The target is a cellulose binding domain-containing protein from Actinomycetes, possibly a single domain of it.

Target sequence: MTYTKNSEWPGGFTAGVTINNTGTSAISSWTVKFTFPGDQKITSSWNDGSLTQSGETVTATNASYNGSISPGGNASFGFQGTWTSNDSSPTSFSVNGTTCN

Starting nanobody binder (both chains numbered sequentially): EVQLQASGGGLVQAGGSLRLSCAASRSIEDLPLMGWYRQAPGKQRELVASINSGGEIGYPDSVKGRFAISRDNAENTVYLQMNSLKPEDTAVYYCNTYTRDNREFWGQGTQVTVSS

Backbone model:
Amino acid sequence: MTYTKNSEWPGGFTAGVTINNTGTSAISSWTVKFTFPGDQKITSSWNDGSLTQSGETVTATNASYNGSISPGGNASFGFQGTWTSNDSSPTSFSVNGTTCN
Amino acid sequence: EVQLQASGGGLVQAGGSLRLSCAASRSIEDLPLMGWYRQAPGKQRELVASINSGGEIGYPDSVKGRFAISRDNAENTVYLQMNSLKPEDTAVYYCNTYTRDNREFWGQGTQVTVSS
């Protein structure tokens, strides 16, 4: 899992998450979960099928076209949002219930 | 690969309006996100409008109510209607897109200058 802030400015940001399949089996669908350390609020997303946020905890599921990830492959989604005091990047993620970094 | 051409910038008096165009080299119907950013001298590039393939639109508070993004799938073009322009809106405006594999592509900038 890789989190990248693509852009940031006072009060706003865009970011991307990349899921890397480092295993030997294909992933057929994915659910990603992470918690912002700061006060980020996601306002829109792309390349996901759904994204919800409860407090600082985000849950995102695959789009219709990127749920299958072959071994050695990856999929990515992105989002934009707001922040007021702290836009620190998340450092811990789960994919399909399994914690990864 | 997506090529984007931004146009429609110019000089306008405060309170005026401009419409920017971002023409794409391919169909925009399937592009997951198209957006407009601006960068004033000495400032970071900031988002001013976005529209996703489902038609969901985002604006930062600084432009909400004044700017409107729309798309024309038949012309492969995204528009930014800018109303009630202020001198603070003076910047180079860029359009961008993300593809389904989340690759980012940028157009050339178009200058918008708002005089008092």

All structures here are computed, and every verdict on binding comes from a prediction of the interface, not from a measurement.

Trial 1. In the binder's CDR3 loop, Tyr98 hydrogen-bonds to target Asn6 and lies against target Trp46, while Arg100 rests on target Tyr65. What happens when Y98P and R100N are applied to the starting design, the first template?

Prediction: The variant is a far poorer predicted binder, with no reliable placement on the target. Proline lacks tyrosine's hydroxyl and constrains the backbone, and asparagine is much shorter than arginine, so either edit could be responsible.

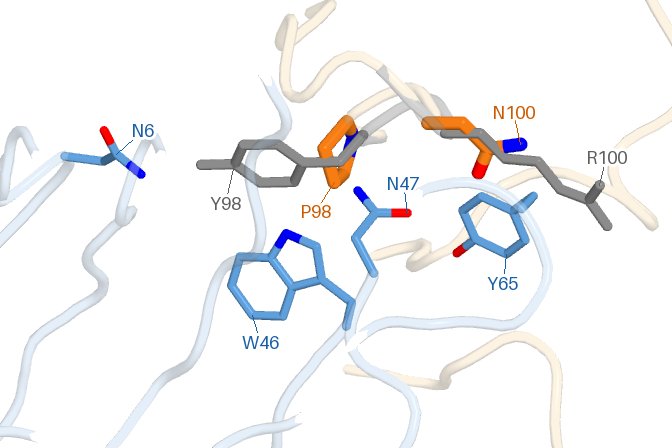
Y98P and R100N overlaid on the earlier pose near target Asn6, Trp46, Asn47 and Tyr65, with old side chains gray, new ones orange and target residues blue. The close-ups each come from a single predicted structure, whose polar contacts are dashed; some don't hold up in repeat predictions, and the text doesn't count them.

Trial 2. Binder Ser53, in CDR2, has no consistent contact with the target. What does S53I do?

Prediction: It makes neither a better nor a poorer predicted binder, and the template stays. Isoleucine finds no regular partner either, which probably explains why its greasy bulk matters so little.

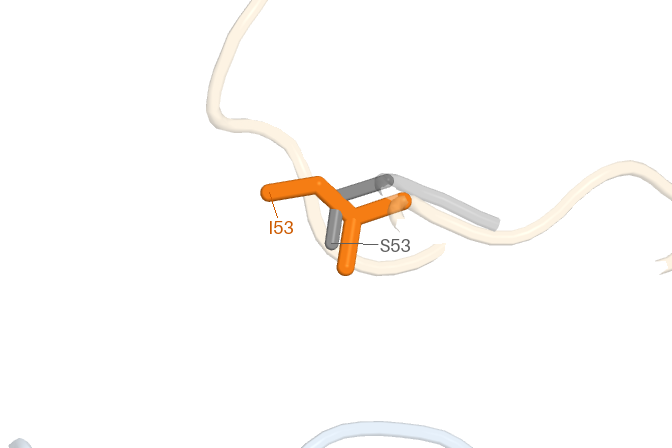
S53I, with no target residue near enough to draw.

Trial 3. Binder Asn102, in CDR3, hydrogen-bonds to target Trp46 and Asn47 and sits against target Ser76. How does N102L fare?

Prediction: A far poorer predicted binder results, and its position is uncertain. Leucine is close to asparagine in size but has no side-chain donor or acceptor, suggesting that this site needs polar bonds.

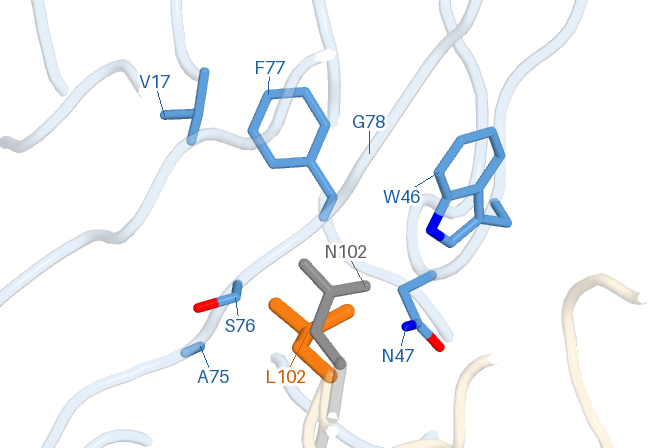
N102L overlaid on the earlier pose, near target Trp46, Asn47, Ser76 and Phe77.

Trial 4. What if the same Asn102, bonded to target Trp46 and Asn47, is changed by N102T?

Prediction: This is a poorer predicted binder, though the drop is smaller than with leucine. No dependable pose emerges. Threonine is polar, but its short, branched side chain probably cannot match the amide's reach and geometry.

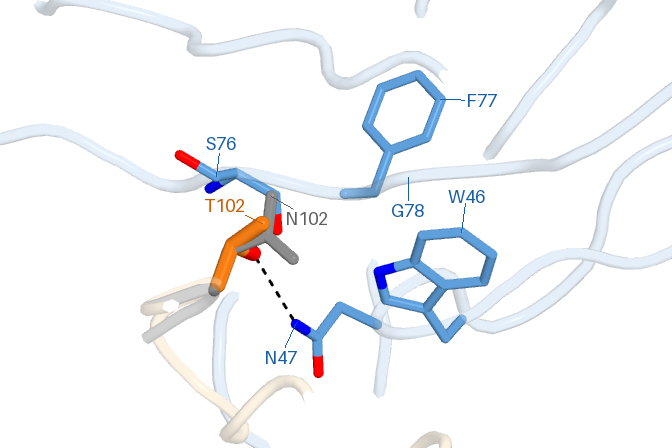
N102T beside target Trp46, Asn47 and Ser76.

Trial 5. Binder Leu33, in CDR1, leans on target Trp46, and binder Ser50, in CDR2, hydrogen-bonds to target Gln80. What follows from L33V with S50T?

Prediction: The pair gives a far poorer predicted binder that cannot be placed with confidence. Valine may fall short of the tryptophan, or threonine's extra methyl may crowd the bond to Gln80; the trial cannot separate these possibilities.

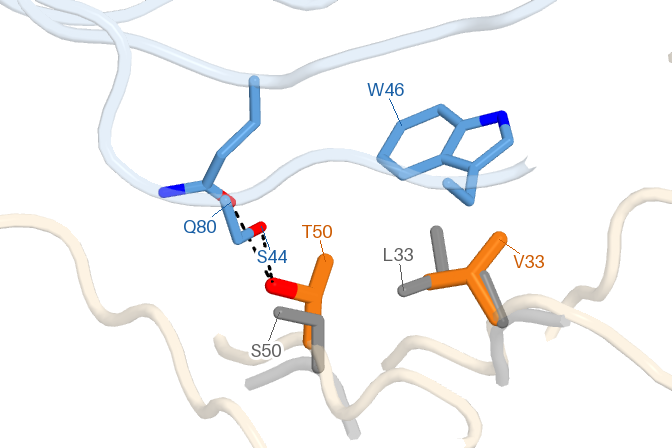
L33V and S50T near target Ser44, Trp46 and Gln80.

Trial 6. Binder Arg100 contacts target Tyr65, and binder Asn102 bonds to target Trp46 and Asn47. What is the effect of R100E with N102L?

Prediction: The design is a far poorer predicted binder, lacking a trustworthy pose. N102L does similar harm alone, so little can be learned about reversing the charge at position 100.

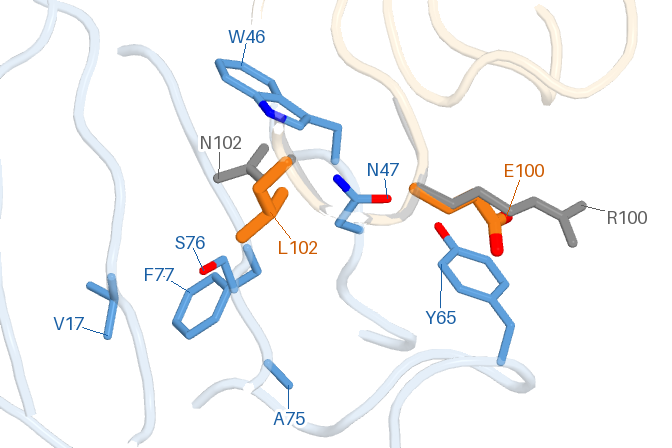
R100E and N102L overlaid on the earlier pose, near target Trp46, Asn47, Tyr65 and Ser76.

Trial 7. Binder Leu33 and Arg100 each meet a target ring, Trp46 and Tyr65 respectively. How do L33A and R100Y perform?

Prediction: Together they make a far poorer predicted binder, with no clear docking position. Alanine removes most of the nonpolar surface offered to Trp46, and tyrosine replaces a flexible cation with a neutral ring. Both are plausible causes.

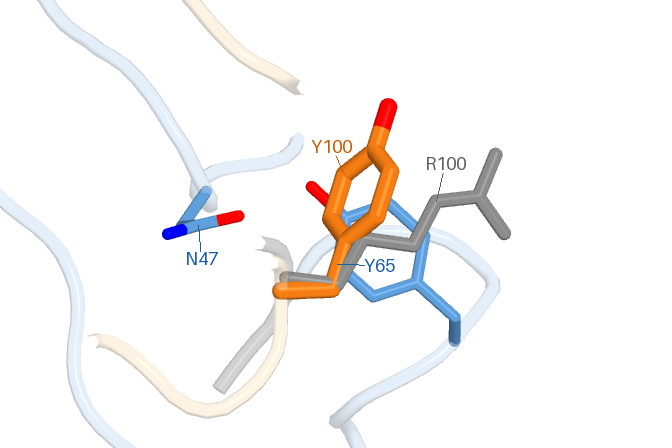
R100Y overlaid on the earlier pose, near target Asn47 and Tyr65.

Trial 8. What does R100V with N102L do, replacing the binder's arginine on target Tyr65 and its asparagine at target Trp46 and Asn47?

Prediction: Out comes a far poorer predicted binder, its placement unresolved. Valine evidently does not rescue N102L, but its own effect is hidden.

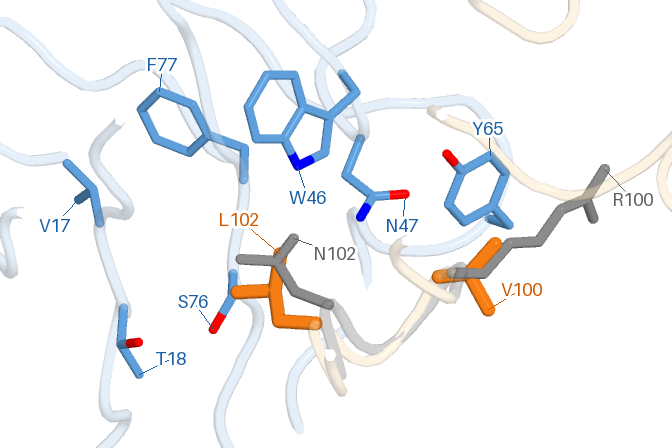
R100V and N102L overlaid on the earlier pose, near target Trp46, Asn47, Tyr65 and Ser76.

Trial 9. What does R100L do by itself, at the binder position facing target Tyr65?

Prediction: This single edit yields a far poorer predicted binder without a reliable pose. Nonpolar bulk seems insufficient here. A long, positively charged side chain can lie along a tyrosine ring and attract its electrons, which may be what leucine misses.

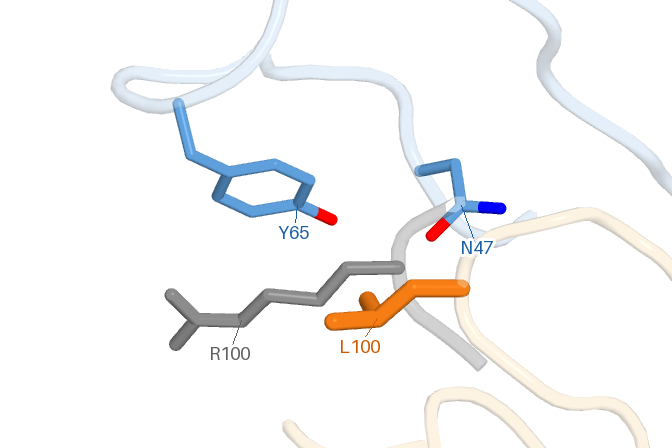
R100L beside target Asn47 and Tyr65.

Trial 10. Binder Tyr98 bonds to target Asn6 and covers part of target Trp46. Where does Y98M lead?

Prediction: It leads to a poorer predicted binder. Methionine still touches Trp46, but the bond to Asn6 disappears, as do the hydrogen bonds from binder Ser50 to target Gln80 and binder Asn102 to Trp46. Tyrosine may therefore help seat the wider interface.

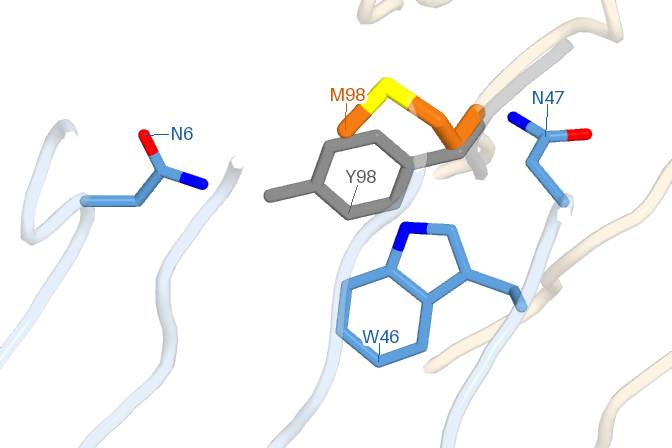
Y98M near target Asn6, Trp46 and Asn47.

Trial 11. Binder Gly58, in CDR2, only grazes target Gln80, while binder Arg100 rests on target Tyr65. How do G58N and R100K compare with the template?

Prediction: They make a better predicted binder, which becomes the template. Asn58 hydrogen-bonds to target Thr43 and Gln80, and Lys100 keeps the Tyr65 contact. Elsewhere, binder Pro32 reaches target Trp46, binder Tyr37 hydrogen-bonds to target Thr14, and binder Tyr98 settles against Thr14 too. An amide in place of glycine plausibly engages unused polar partners while lysine preserves a long cation, but neither edit is tested alone.

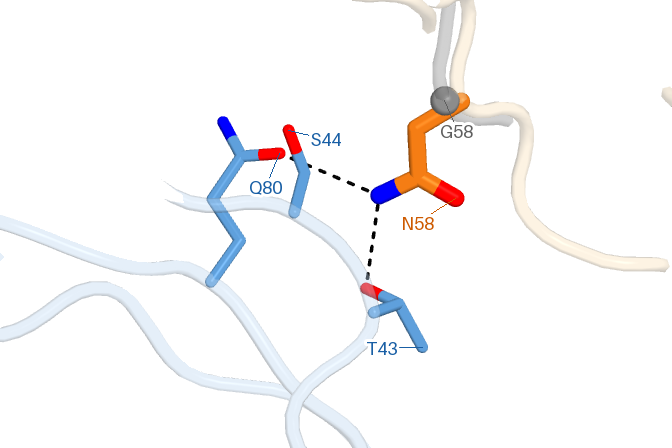
G58N with target Thr43, Ser44 and Gln80.

Trial 12. The template's Tyr98 bonds to target Asn6 and touches Thr14 and Trp46, and its Lys100 lies on target Tyr65. What comes of Y98I with K100E?

Prediction: The result is a far poorer predicted binder. Ile98 retains Thr14 and Trp46 but not the Asn6 bond, and Glu100 leaves Tyr65, bonding through its backbone to target Ser76. Binder Asn102 gains target Gly16, and binder Glu104 gains target Asn6 and Ser7. However, binder Pro32, Tyr37 and Gln44 lose target Asn47, Thr14 and Trp9, respectively. The binder seems to shift, perhaps for want of the hydroxyl, the positive charge or both.

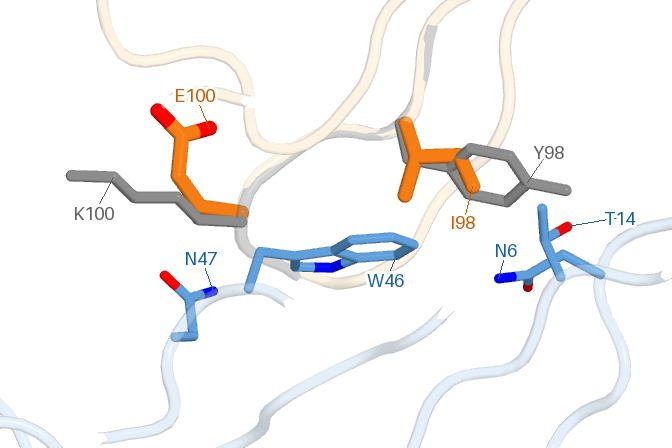
Y98I and K100E near target Asn6, Thr14, Trp46 and Asn47, with the old binder overlaid on the new pose.

Trial 13. Binder Glu56, in CDR2, just brushes target Ser44. What is the effect of E56R?

Prediction: The variant is a better predicted binder and takes over as the template. Arg56 lies against Ser44 and hydrogen-bonds to the backbone of target Thr43, while binder Asn52 gains a bond to the backbone of target Ser45. Arginine probably suits this strand because it is long and can donate to a backbone carbonyl, which glutamate's carboxylate cannot.

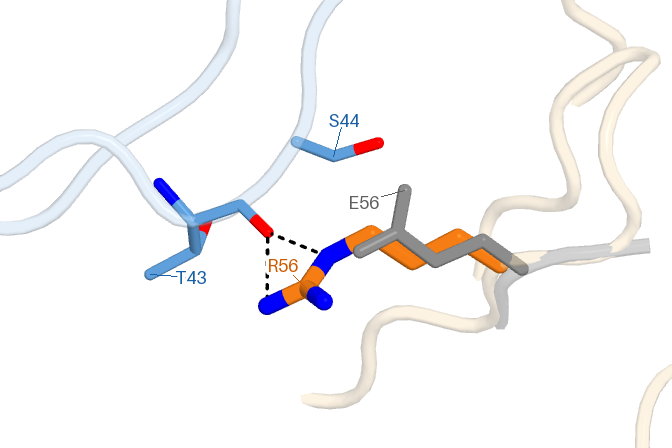
E56R with target Thr43 and Ser44.

Trial 14. Binder Leu33 and Tyr98 both touch target Trp46, and Tyr98 also meets target Thr14 and bonds to Asn6. How do L33F and Y98W fare?

Prediction: The two make a far poorer predicted binder. Both rings contact Trp46, and Trp98 also touches Thr14 and Asn6, though without the hydrogen bond. Binder Tyr37 loses its bond to Thr14. Binder Gln44 and Glu46 leave target Trp9, with Gln44 moving to target Pro10 and binder Arg45 engaging Trp9 instead. Added bulk at either position may push the framework out of register.

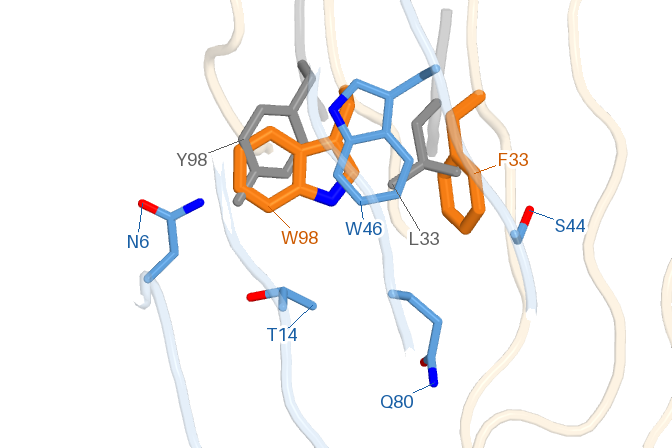
L33F and Y98W near target Asn6, Thr14, Ser44, Trp46 and Gln80.

Trial 15. Binder Tyr98 spans target Asn6, Thr14 and Trp46, and binder Lys100 meets target Tyr65. What happens with Y98E and K100D?

Prediction: A far poorer predicted binder emerges, with no credible pose. Both edits put carboxylates where aromatic target residues were the partners, a likely mismatch, although their separate costs are unknown.

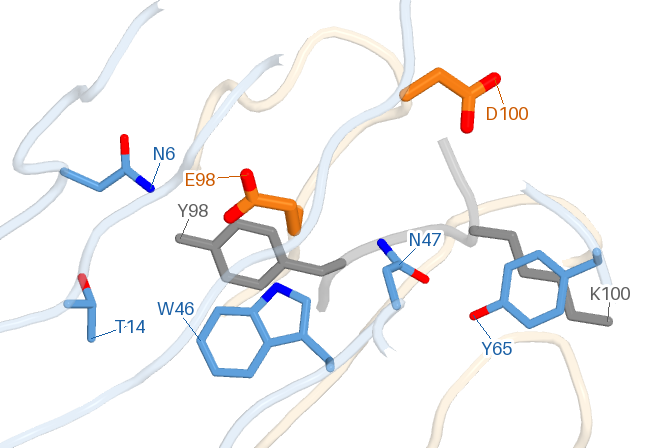
Y98E and K100D near target Asn6, Thr14, Trp46, Asn47 and Tyr65.

Trial 16. Binder Arg56 engages target Thr43 and Ser44, and binder Tyr98 engages target Asn6, Thr14 and Trp46. What do R56K and Y98G produce?

Prediction: They produce a far poorer predicted binder whose position is unsettled. Glycine removes the entire tyrosine side chain, which could explain the loss, so lysine at 56 cannot be judged separately.

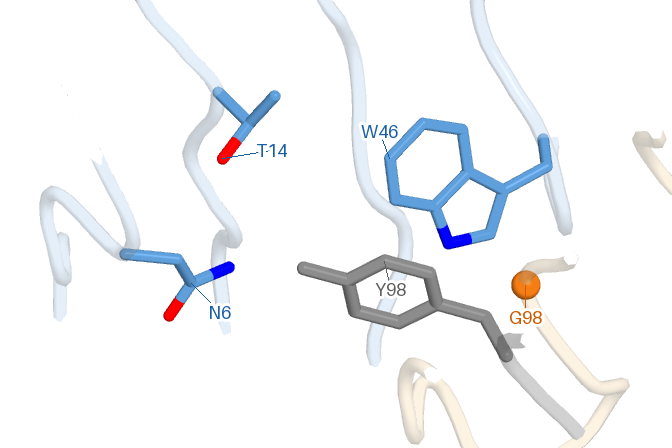
Y98G near target Asn6, Thr14 and Trp46.

The best design overall is the template from trial 13, carrying E56R, G58N and R100K. It is a far better predicted binder than the start, though confidence in its modelled interface is only moderate.

Final sequence: EVQLQASGGGLVQAGGSLRLSCAASRSIEDLPLMGWYRQAPGKQRELVASINSGGRINYPDSVKGRFAISRDNAENTVYLQMNSLKPEDTAVYYCNTYTKDNREFWGQGTQVTVSS

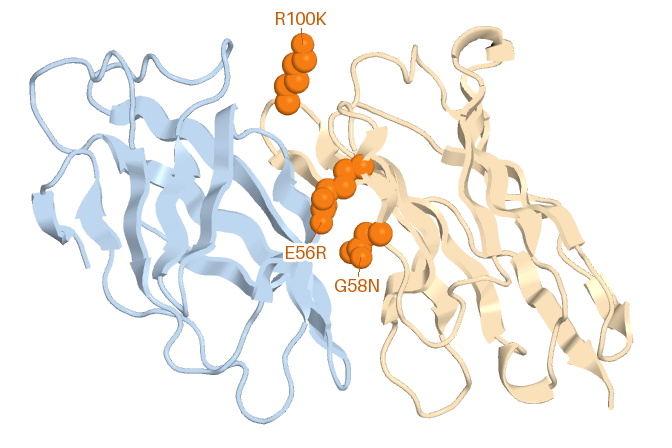
The final complex, with the target pale blue, the binder pale orange and the changed side chains as orange spheres.

The predictions favor a binder that covers the target's Trp9, Trp46 and Tyr65 and hydrogen-bonds to the polar residues around them. Binder framework residues Tyr37, Gln44, Glu46 and Leu47 meet Trp9, while Pro32, Leu33 and Tyr98 meet Trp46. In CDR3, the preference is for tyrosine at 98, whose hydroxyl can reach target Asn6, a long positive side chain at 100 against Tyr65, and asparagine at 102 for target Trp46 and Asn47. In CDR2, it is for hydrogen-bonding side chains facing target Thr43 to Ser45 and Gln80: Ser50, Asn52, Arg56 and Asn58. Position 53 tolerates isoleucine without benefit.

The predictions argue against leucine or threonine at binder position 102, leucine at 100 and methionine at 98. Other replacements of Tyr98, acidic residues at 100 and resizing of Leu33 also look unfavorable, though these appear only alongside other edits.